The target is UWK_01622, a UPF0235 protein from Thermodesulfobacteriota, or possibly one domain of it. The site spans a helical surface, neighbouring strands and a lysine-rich loop.

Target sequence: MPYLSNTGDGCLLLRVYVQPRASRNSFAGLHDNAMRLTITAPPVDGKANAAVIQFLASFLNVKKKDLEIKHGLQSRNKSVLIKGLSAEYIRSKVEAVSA

Starting antibody Fv: VH: QVQLVQSGAEVKKPGSSVKVSCKASGGTFSNRIIGWVRQAPGQGLEWVGSVFPTFDITNYARKFQGRVTITADKSSNIAYMELTSLRFEDTAVYYCAREIESDDDDDDTDDGLGLEVWGQGTTVTVSS VL: QSALTQPPSASGSPGQSVTISCTGTYNDIGGDNYVSWYQQHAGKVPKLMIFENSKRPSGVPDRFSGSKSGNTASLTVSGLQAEDEADYYCSSYIYPGGVVVFGGGTKLTVL

Folding the sequences together gives this model.
Amino acid sequence: MPYLSNTGDGCLLLRVYVQPRASRNSFAGLHDNAMRLTITAPPVDGKANAAVIQFLASFLNVKKKDLEIKHGLQSRNKSVLIKGLSAEYIRSKVEAVSA
Amino acid sequence: QVQLVQSGAEVKKPGSSVKVSCKASGGTFSNRIIGWVRQAPGQGLEWVGSVFPTFDITNYARKFQGRVTITADKSSNIAYMELTSLRFEDTAVYYCAREIESDDDDDDTDDGLGLEVWGQGTTVTVSS
Amino acid sequence: QSALTQPPSASGSPGQSVTISCTGTYNDIGGDNYVSWYQQHAGKVPKLMIFENSKRPSGVPDRFSGSKSGNTASLTVSGLQAEDEADYYCSSYIYPGGVVVFGGGTKLTVL
């Protein structure tokens, strides 16, 4: 799973590529070893970051406090720390929407 | 004040399918989860599944996985629940309900699902 | 998935306090999961009384209170009134997975 790596402390890092100012919010497939998300929010004042966290919390069914953008706060390429999930669970969720 | 208005009662034969609609009136789904809960005659509440219309994300109870499809049309503010391969034990009132809005929820989803706004219910009777 | 365990009935006289329990496991109540409580009068739709273990929606009287300790959630109704006679259901929103589990319900009778 190129979009997902283990941190070694029971957490995972998820690679996300964000396209802000899109016409709609969506999961747009896997791209360049990342989950590609389209987000209607503008890429300013943390609005895109908040939308990414909201999407992932809903998509993975985890609390927002268990998600943290570790890298790429000012970048379209982001790494998101995920606490309390297995790689298998995340893979199954991604495969269910990628078919 | 938002109300959820559901489609009318249905009588179905075993093996058929039913599709129940749930329309927001006087507002929108408000970036909130729409849940589906059923209640068989004389029984308690049972979770069926949900949709988050903002991202078109669904979650289904394990019991219904493979038989249920929940969707939402954001432009019309209508959510749907379709249940296939109907059995006699699927006879129930089916409710849609919207997640409560938090105090500071301009664009946030609450972590804990409290279902605040309920539709009137749709009676589905499975009879031969 | 197992239903959460509630007593099938509870009763009290007007003005008394009644506590309804909702017991599960660590994985459905005791962990970092959120409990809600619903009131349902006969023939009516459910009404949310408590969410996120102990929060009240706007318009719910403060005589309704919720708590969680270990694997048990509790709904306490103080100053019991005749209109409190209803069925009460707990639920837990399970992380991860997004599944809700309901209790079997408690019929509260006001004597």

Residues marked HC (heavy chain) or LC (light chain) belong to the antibody and are numbered sequentially along each chain. All others belong to the target. Every structure and shift in binding here is computed, with none measured. Each round is compared with the parent sequence, the best design so far.

## Round 1

Q: What follows from HC threonine 54 to serine, HC aspartate 111 to tyrosine, LC aspartate 32 to glycine and LC tyrosine 95 to glycine?

A: The modelled interface deteriorates. LC Asp32 forms salt bridges with target Lys63 and Lys65 in the parent, while LC Tyr95 lies against Asn61, Val62 and Lys63. Glycines offer neither charge nor bulk, a plausible cost, but the variant has no reliable pose to confirm it.

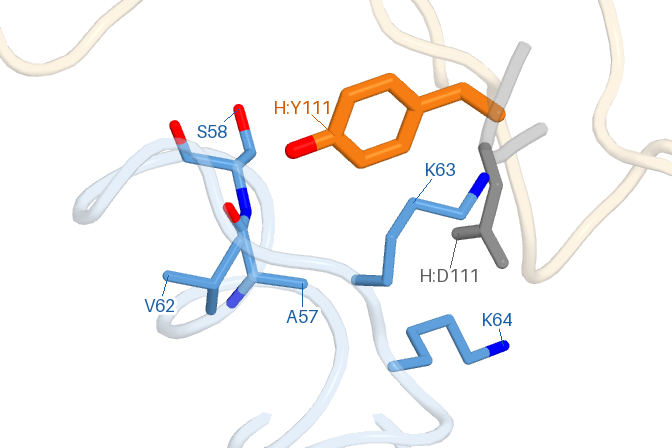
HC aspartate 111 to tyrosine near target Ser58, Lys63 and Lys64, with the old side chain gray, the new one orange and target residues blue. Each close-up shows one of several predicted models, with close polar atoms joined by dashes; the description keeps to bonds found in a majority of the models.

## Round 2

Q: How does the design fare with HC phenylalanine 52 to tyrosine, HC threonine 54 to serine, HC leucine 113 to aspartate and LC asparagine 53 to aspartate?

A: It is predicted to bind far better and becomes the parent sequence. HC Tyr52 keeps the contact with target Ser58 and also reaches Gln54, which HC Phe55 releases. HC Ser54 hydrogen-bonds through its backbone to Asn25, and the unchanged HC Asp111 gains a hydrogen bond to Ser58. Neither new aspartate makes steady contact, and no single mutation can claim the credit.

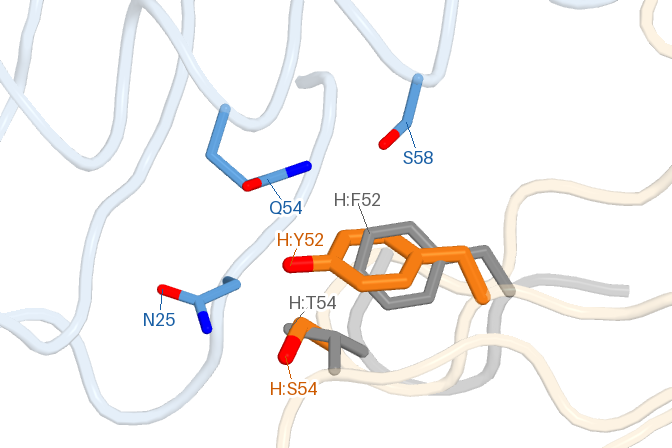
HC phenylalanine 52 to tyrosine and threonine 54 to serine, with target Asn25, Gln54 and Ser58.

## Round 3

Q: What does HC asparagine 59 to serine do?

A: Predicted binding is worse. The asparagine brushes target Asn61 and Lys93, whereas the shorter serine reaches only Asn61. A salt bridge between HC Asp56 and Arg24 also disappears, so the effect may spread along CDR-H2.

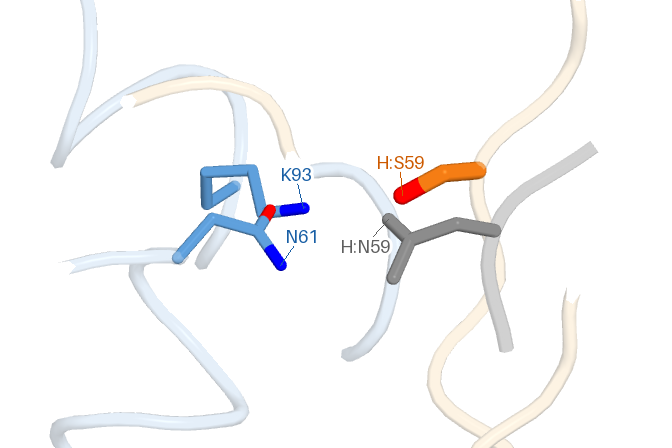
HC asparagine 59 to serine, with target Asn61 and Lys93.

## Round 4

Q: What comes of HC tyrosine 52 to tryptophan, HC phenylalanine 55 to tyrosine, HC aspartate 110 to asparagine and LC tyrosine 34 to histidine?

A: The modelled interface deteriorates sharply, leaving the pose uncertain. In the parent, HC Phe55 nestles against target Asn25, Ser26, Ile39 and Phe55, while HC Asp110 and LC Tyr34 press on Lys63. Larger side chains might crowd the helix, and asparagine removes a charge beside the lysines, but these effects cannot be separated.

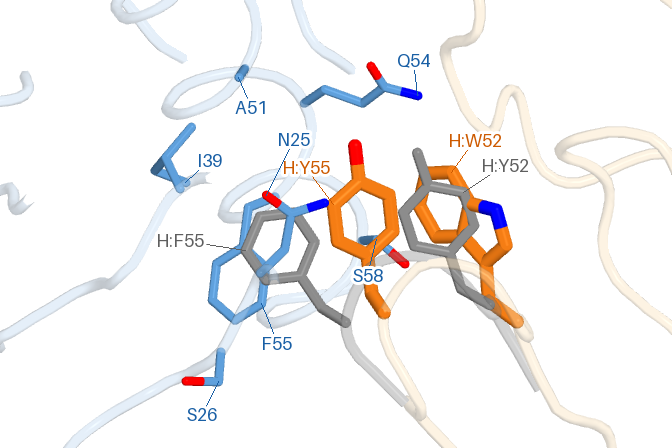
HC phenylalanine 55 to tyrosine and tyrosine 52 to tryptophan, with target Asn25, Ile39, Gln54, Phe55 and Ser58.

## Round 5

Q: What is the effect of HC aspartate 110 to arginine?

A: The variant is predicted to bind far worse and finds no dependable pose. The aspartate sits against target Lys63 and accepts a hydrogen bond from the Lys64 backbone. Arginine cannot act as that acceptor, and its positive charge probably suits the lysines poorly.

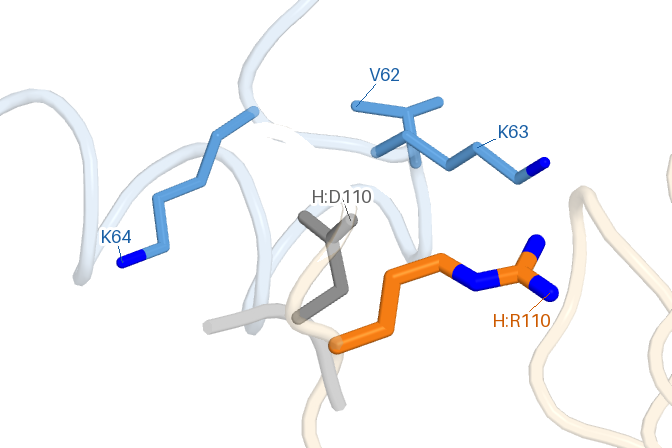
HC aspartate 110 to arginine, with target Val62, Lys63 and Lys64.

## Round 6

Q: How does HC tyrosine 52 to isoleucine turn out?

A: The modelled interface improves, and the mutation is carried forward. Isoleucine only grazes target Ser58, but HC Phe55 now settles against Gln54 and Ser58, suggesting that the smaller neighbour makes room for it. The gain comes despite losing the HC Asp56 salt bridge to Arg24 and the HC Thr109 backbone bond to Lys64.

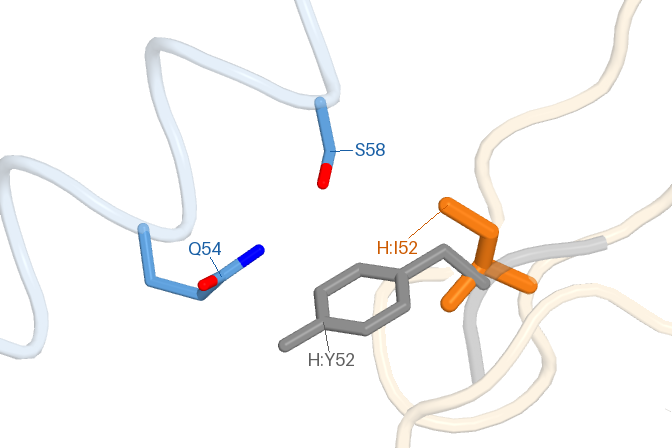
HC tyrosine 52 to isoleucine, with target Gln54 and Ser58.

## Round 7

Q: What happens with HC threonine 109 to tryptophan, HC aspartate 110 to tryptophan, LC tyrosine 93 to serine and LC tyrosine 95 to histidine?

A: Predicted binding becomes far worse. Bulky rings replace small polar residues beside target Lys64, and LC Tyr95 no longer supplies its ring to Val62 and Lys63. Either could matter, though no trustworthy pose emerges.

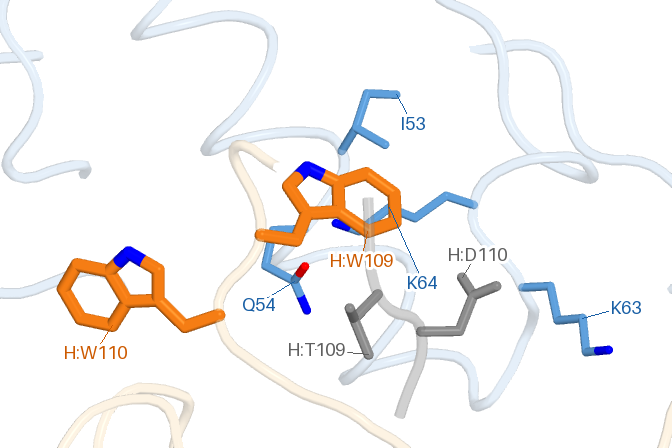
HC threonine 109 and aspartate 110 to tryptophan, overlaid on the parent's pose near target Gln54, Lys63 and Lys64.

## Round 8

Q: What results from LC tyrosine 93 to methionine?

A: The modelled interface deteriorates greatly, and the antibody cannot be placed with confidence. The tyrosine has only a glancing contact with target Asn61, too little to explain this. Its ring may support the surrounding loops.

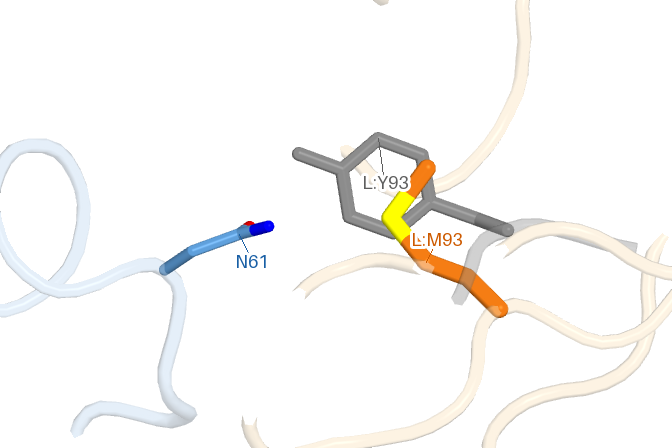
LC tyrosine 93 to methionine, with target Asn61.

## Round 9

Q: Where do HC phenylalanine 55 to proline, HC aspartate 110 to glutamate and LC glycine 97 to leucine lead?

A: This combination is predicted to bind far worse. The proline keeps target Asn25 and Phe55 but gives up Gln54 and Ser58, and HC Ile57 loses target Phe55. The glutamate preserves the Lys64 backbone bond, while the leucine merely skims Asn61. Thinner helix packing may outweigh the new hydrogen bonds from HC Asn59 and LC Pro96 to Asn61.

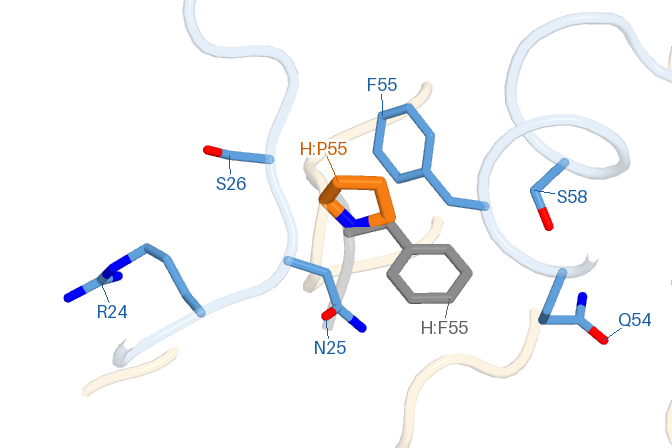
HC phenylalanine 55 to proline, with target Asn25, Gln54, Phe55 and Ser58.

## Round 10

Q: How does the design respond to HC aspartate 110 to serine?

A: The modelled interface deteriorates severely, with no settled pose. Serine is uncharged and shorter, so it probably cannot match the aspartate's hold on target Lys63 and the Lys64 backbone. Simply avoiding a positive charge appears insufficient here.

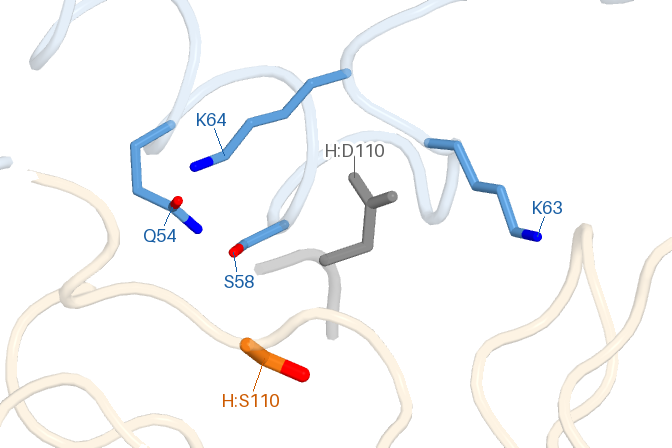
HC aspartate 110 to serine, overlaid on the parent's pose near target Ser58, Lys63 and Lys64.

## Round 11

Q: What follows from HC asparagine 59 to serine, HC aspartate 108 to glutamate, HC aspartate 110 to asparagine and LC tyrosine 34 to arginine?

A: Binding is predicted to be far worse, and the pose is unresolved. HC Asp110 loses its charge while a positive side chain replaces the tyrosine against target Lys63, both likely drawbacks beside lysines. HC Ser59 has also proved unfavorable alone.

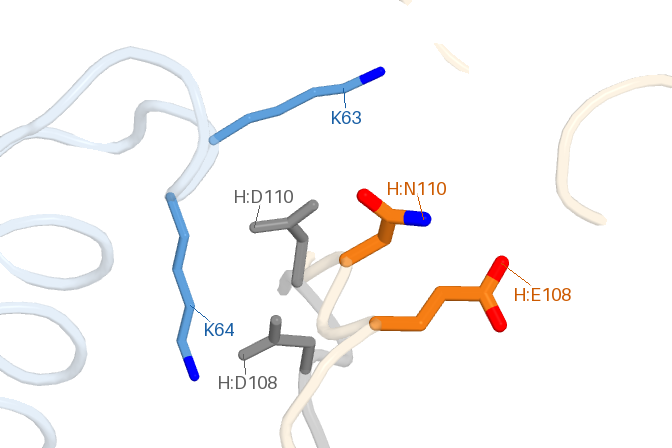
HC aspartate 110 to asparagine and aspartate 108 to glutamate, with target Lys63 and Lys64.

## Round 12

Q: What comes of HC isoleucine 52 to tyrosine, HC glutamate 99 to glycine and LC valine 100 to alanine?

A: The modelled interface improves, making this the parent sequence. HC Tyr52 reclaims target Gln54 and Ser58 as HC Phe55 moves to Ser26. Backbone hydrogen bonds form from HC Thr109 to Lys64 and from LC Pro96 to Asn61.

Since isoleucine outperformed tyrosine earlier, the gain probably depends on HC Gly99, LC Ala100 or both. Neither makes steady target contact, so they may work by letting the loops settle differently.

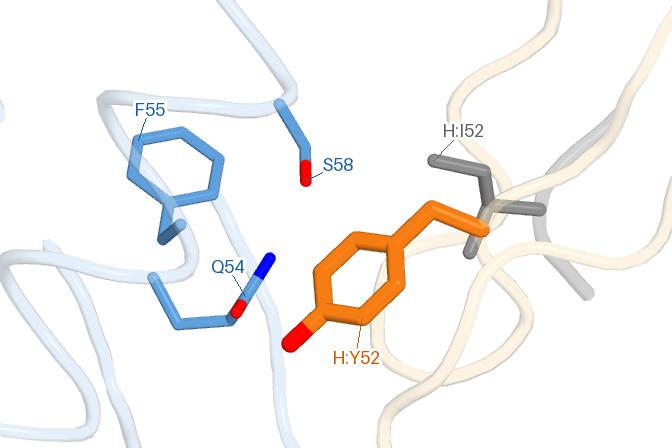
HC isoleucine 52 to tyrosine, with target Gln54, Phe55 and Ser58.

## Round 13

Q: What happens with HC glycine 112 to serine, LC aspartate 32 to glycine, LC tyrosine 95 to glycine and LC alanine 100 to tyrosine?

A: The variant is predicted to bind far worse and lacks a convincing pose. As in round 1, the glycines remove the salt bridges to target Lys63 and Lys65 and the ring along Asn61 to Lys63. The repeat suggests that this pair matters, without isolating either residue.

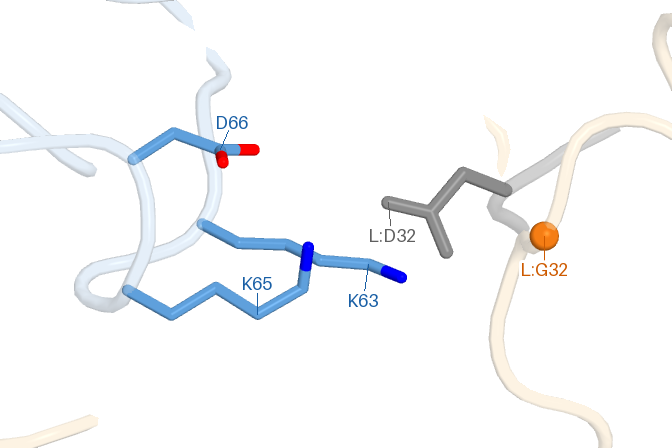
LC aspartate 32 to glycine, overlaid on the parent's pose near target Lys63, Lys65 and Asp66.

## Round 14

Q: How do HC tyrosine 52 to phenylalanine, HC aspartate 110 to tyrosine and LC glycine 97 to asparagine fare?

A: A large deterioration of the modelled interface follows, and the placement is doubtful. Losing the carboxylate beside target Lys63 and Lys64 is the likeliest cause, given rounds 5 and 10. The lost HC Tyr52 hydroxyl near Gln54 may also contribute.

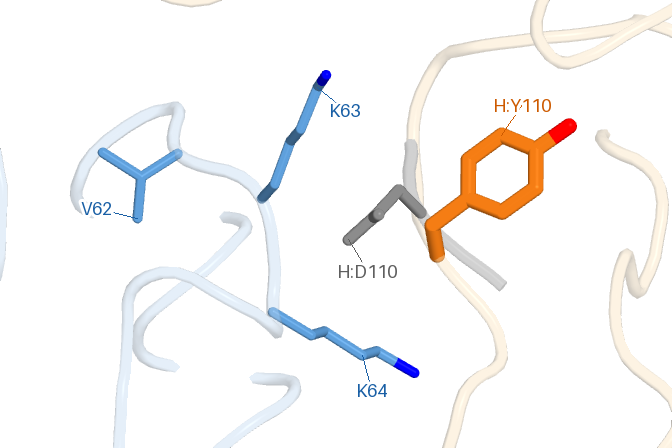
HC aspartate 110 to tyrosine, with target Val62, Lys63 and Lys64.

## Round 15

Q: What results from HC aspartate 110 to glycine, LC aspartate 32 to arginine and LC tyrosine 34 to aspartate?

A: Predicted binding is far worse. LC Arg32 pairs with target Asp66 in place of the lysines, and LC Asp34 pairs with Lys63. However, HC Gly110 makes no lasting contact, and HC Asp107 and Thr109 lose their backbone bonds to Lys64. The new salt bridges apparently cannot offset these losses.

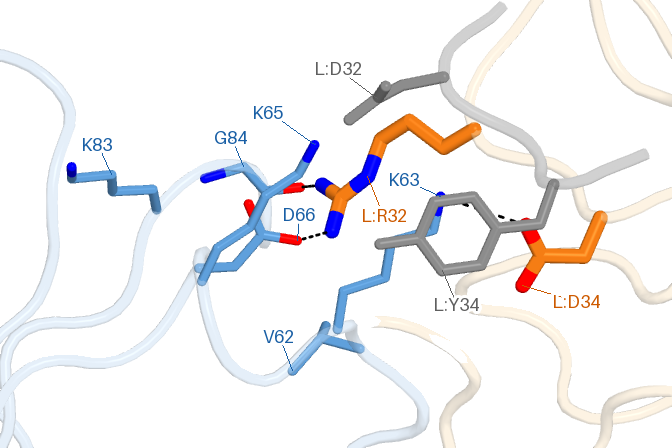
LC aspartate 32 to arginine and tyrosine 34 to aspartate, with target Lys63, Lys65 and Asp66.

## Round 16

Q: What does HC aspartate 111 to histidine do?

A: The modelled interface deteriorates steeply. The hydrogen bond to target Ser58 vanishes and the pose shifts. HC Asp108 moves onto Lys63 and Lys64, but HC Tyr52 loses Gln54, HC Thr109 its Lys64 bond and HC Asp110 its Lys63 contact. The small carboxylate seems to keep CDR-H3 aligned with the helix.

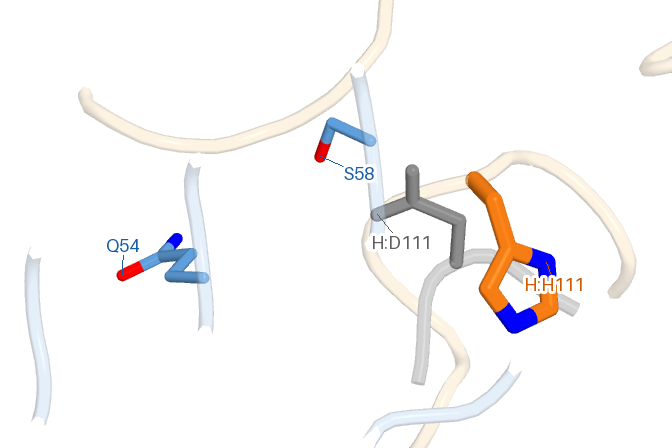
HC aspartate 111 to histidine, with target Gln54 and Ser58.

## Round 17

Q: What is the effect of HC tyrosine 52 to glutamine, LC tyrosine 34 to phenylalanine, LC tyrosine 93 to glutamine and LC tyrosine 95 to phenylalanine?

A: This design is predicted to bind far worse, with no credible pose. The phenylalanines retain rings for target Lys63 but lack hydroxyls, while the glutamines remove rings near Ser58 and Asn61. Given round 8, losing LC Tyr93 might be enough.

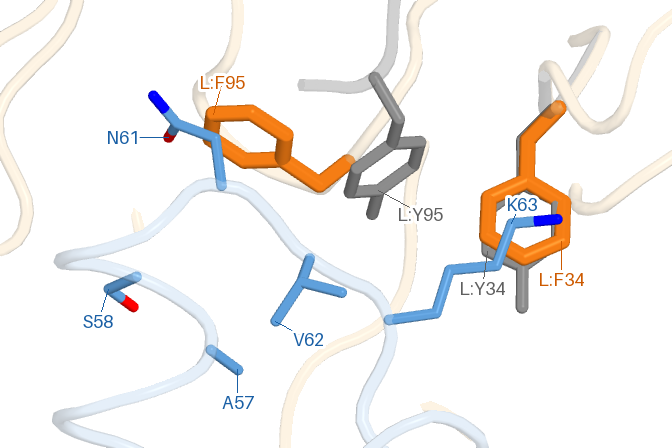
LC tyrosines 95 and 34 to phenylalanine, overlaid on the parent's pose near target Asn61, Val62 and Lys63.

## Round 18

Q: Where do HC serine 54 to glycine, HC aspartate 108 to glycine and LC glycine 97 to arginine lead?

A: The modelled interface deteriorates. The mutated positions touch the target lightly or not at all, both before and after. Nearby, though, LC Tyr95 loses target Asn61, and LC Pro96 loses its Asn61 hydrogen bond and Leu85 contact. The arginine may disturb a CDR-L3 turn that suits glycine.

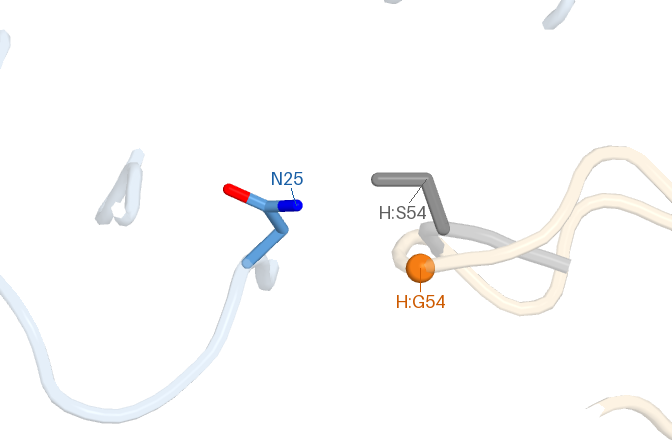
HC serine 54 to glycine, with target Asn25.

## What the predictions favor

The best design comes from round 12 and is predicted to bind far better than the start, with a confidently modelled interface. It carries HC Tyr52, Ser54, Gly99 and Asp113, plus LC Asp53 and Ala100.

Final sequence: VH: QVQLVQSGAEVKKPGSSVKVSCKASGGTFSNRIIGWVRQAPGQGLEWVGSVYPSFDITNYARKFQGRVTITADKSSNIAYMELTSLRFEDTAVYYCARGIESDDDDDDTDDGDGLEVWGQGTTVTVSS VL: QSALTQPPSASGSPGQSVTISCTGTYNDIGGDNYVSWYQQHAGKVPKLMIFEDSKRPSGVPDRFSGSKSGNTASLTVSGLQAEDEADYYCSSYIYPGGVAVFGGGTKLTVL

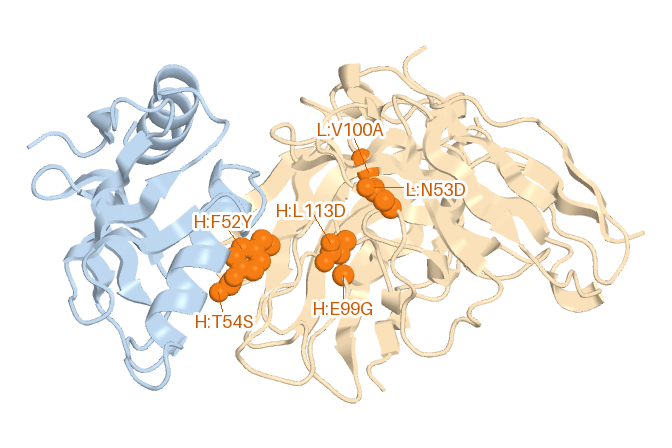
The final complex, with the target pale blue, the antibody pale orange and side chains that differ from the start as orange spheres.

Against the target's helix and adjoining strand, the predictions favor aromatic and hydrophobic packing. HC Phe55 covers Asn25 to Phe27 and target Phe55, while HC Ile57 meets target Phe55, Ser58 and Phe59. HC position 52 accommodates tyrosine or isoleucine, depending on its surroundings.

Along the lysine-rich loop, they favor precisely placed aspartates and flanking tyrosines. HC Asp110 engages Lys63 and the Lys64 backbone, LC Asp32 pairs with Lys63 and Lys65, and HC Asp111 bonds to nearby Ser58. LC Tyr34 and Tyr95 lie against Lys63, and LC Pro96 links Asn61, Leu85 and Tyr89.

The clearest things to avoid are replacing HC Asp110, HC Asp111 or LC Tyr93, and shortening HC Asn59. Combined mutations also argue, less firmly, against positive charges near the lysines and against stripping rings from HC Phe55 or LC Tyr95.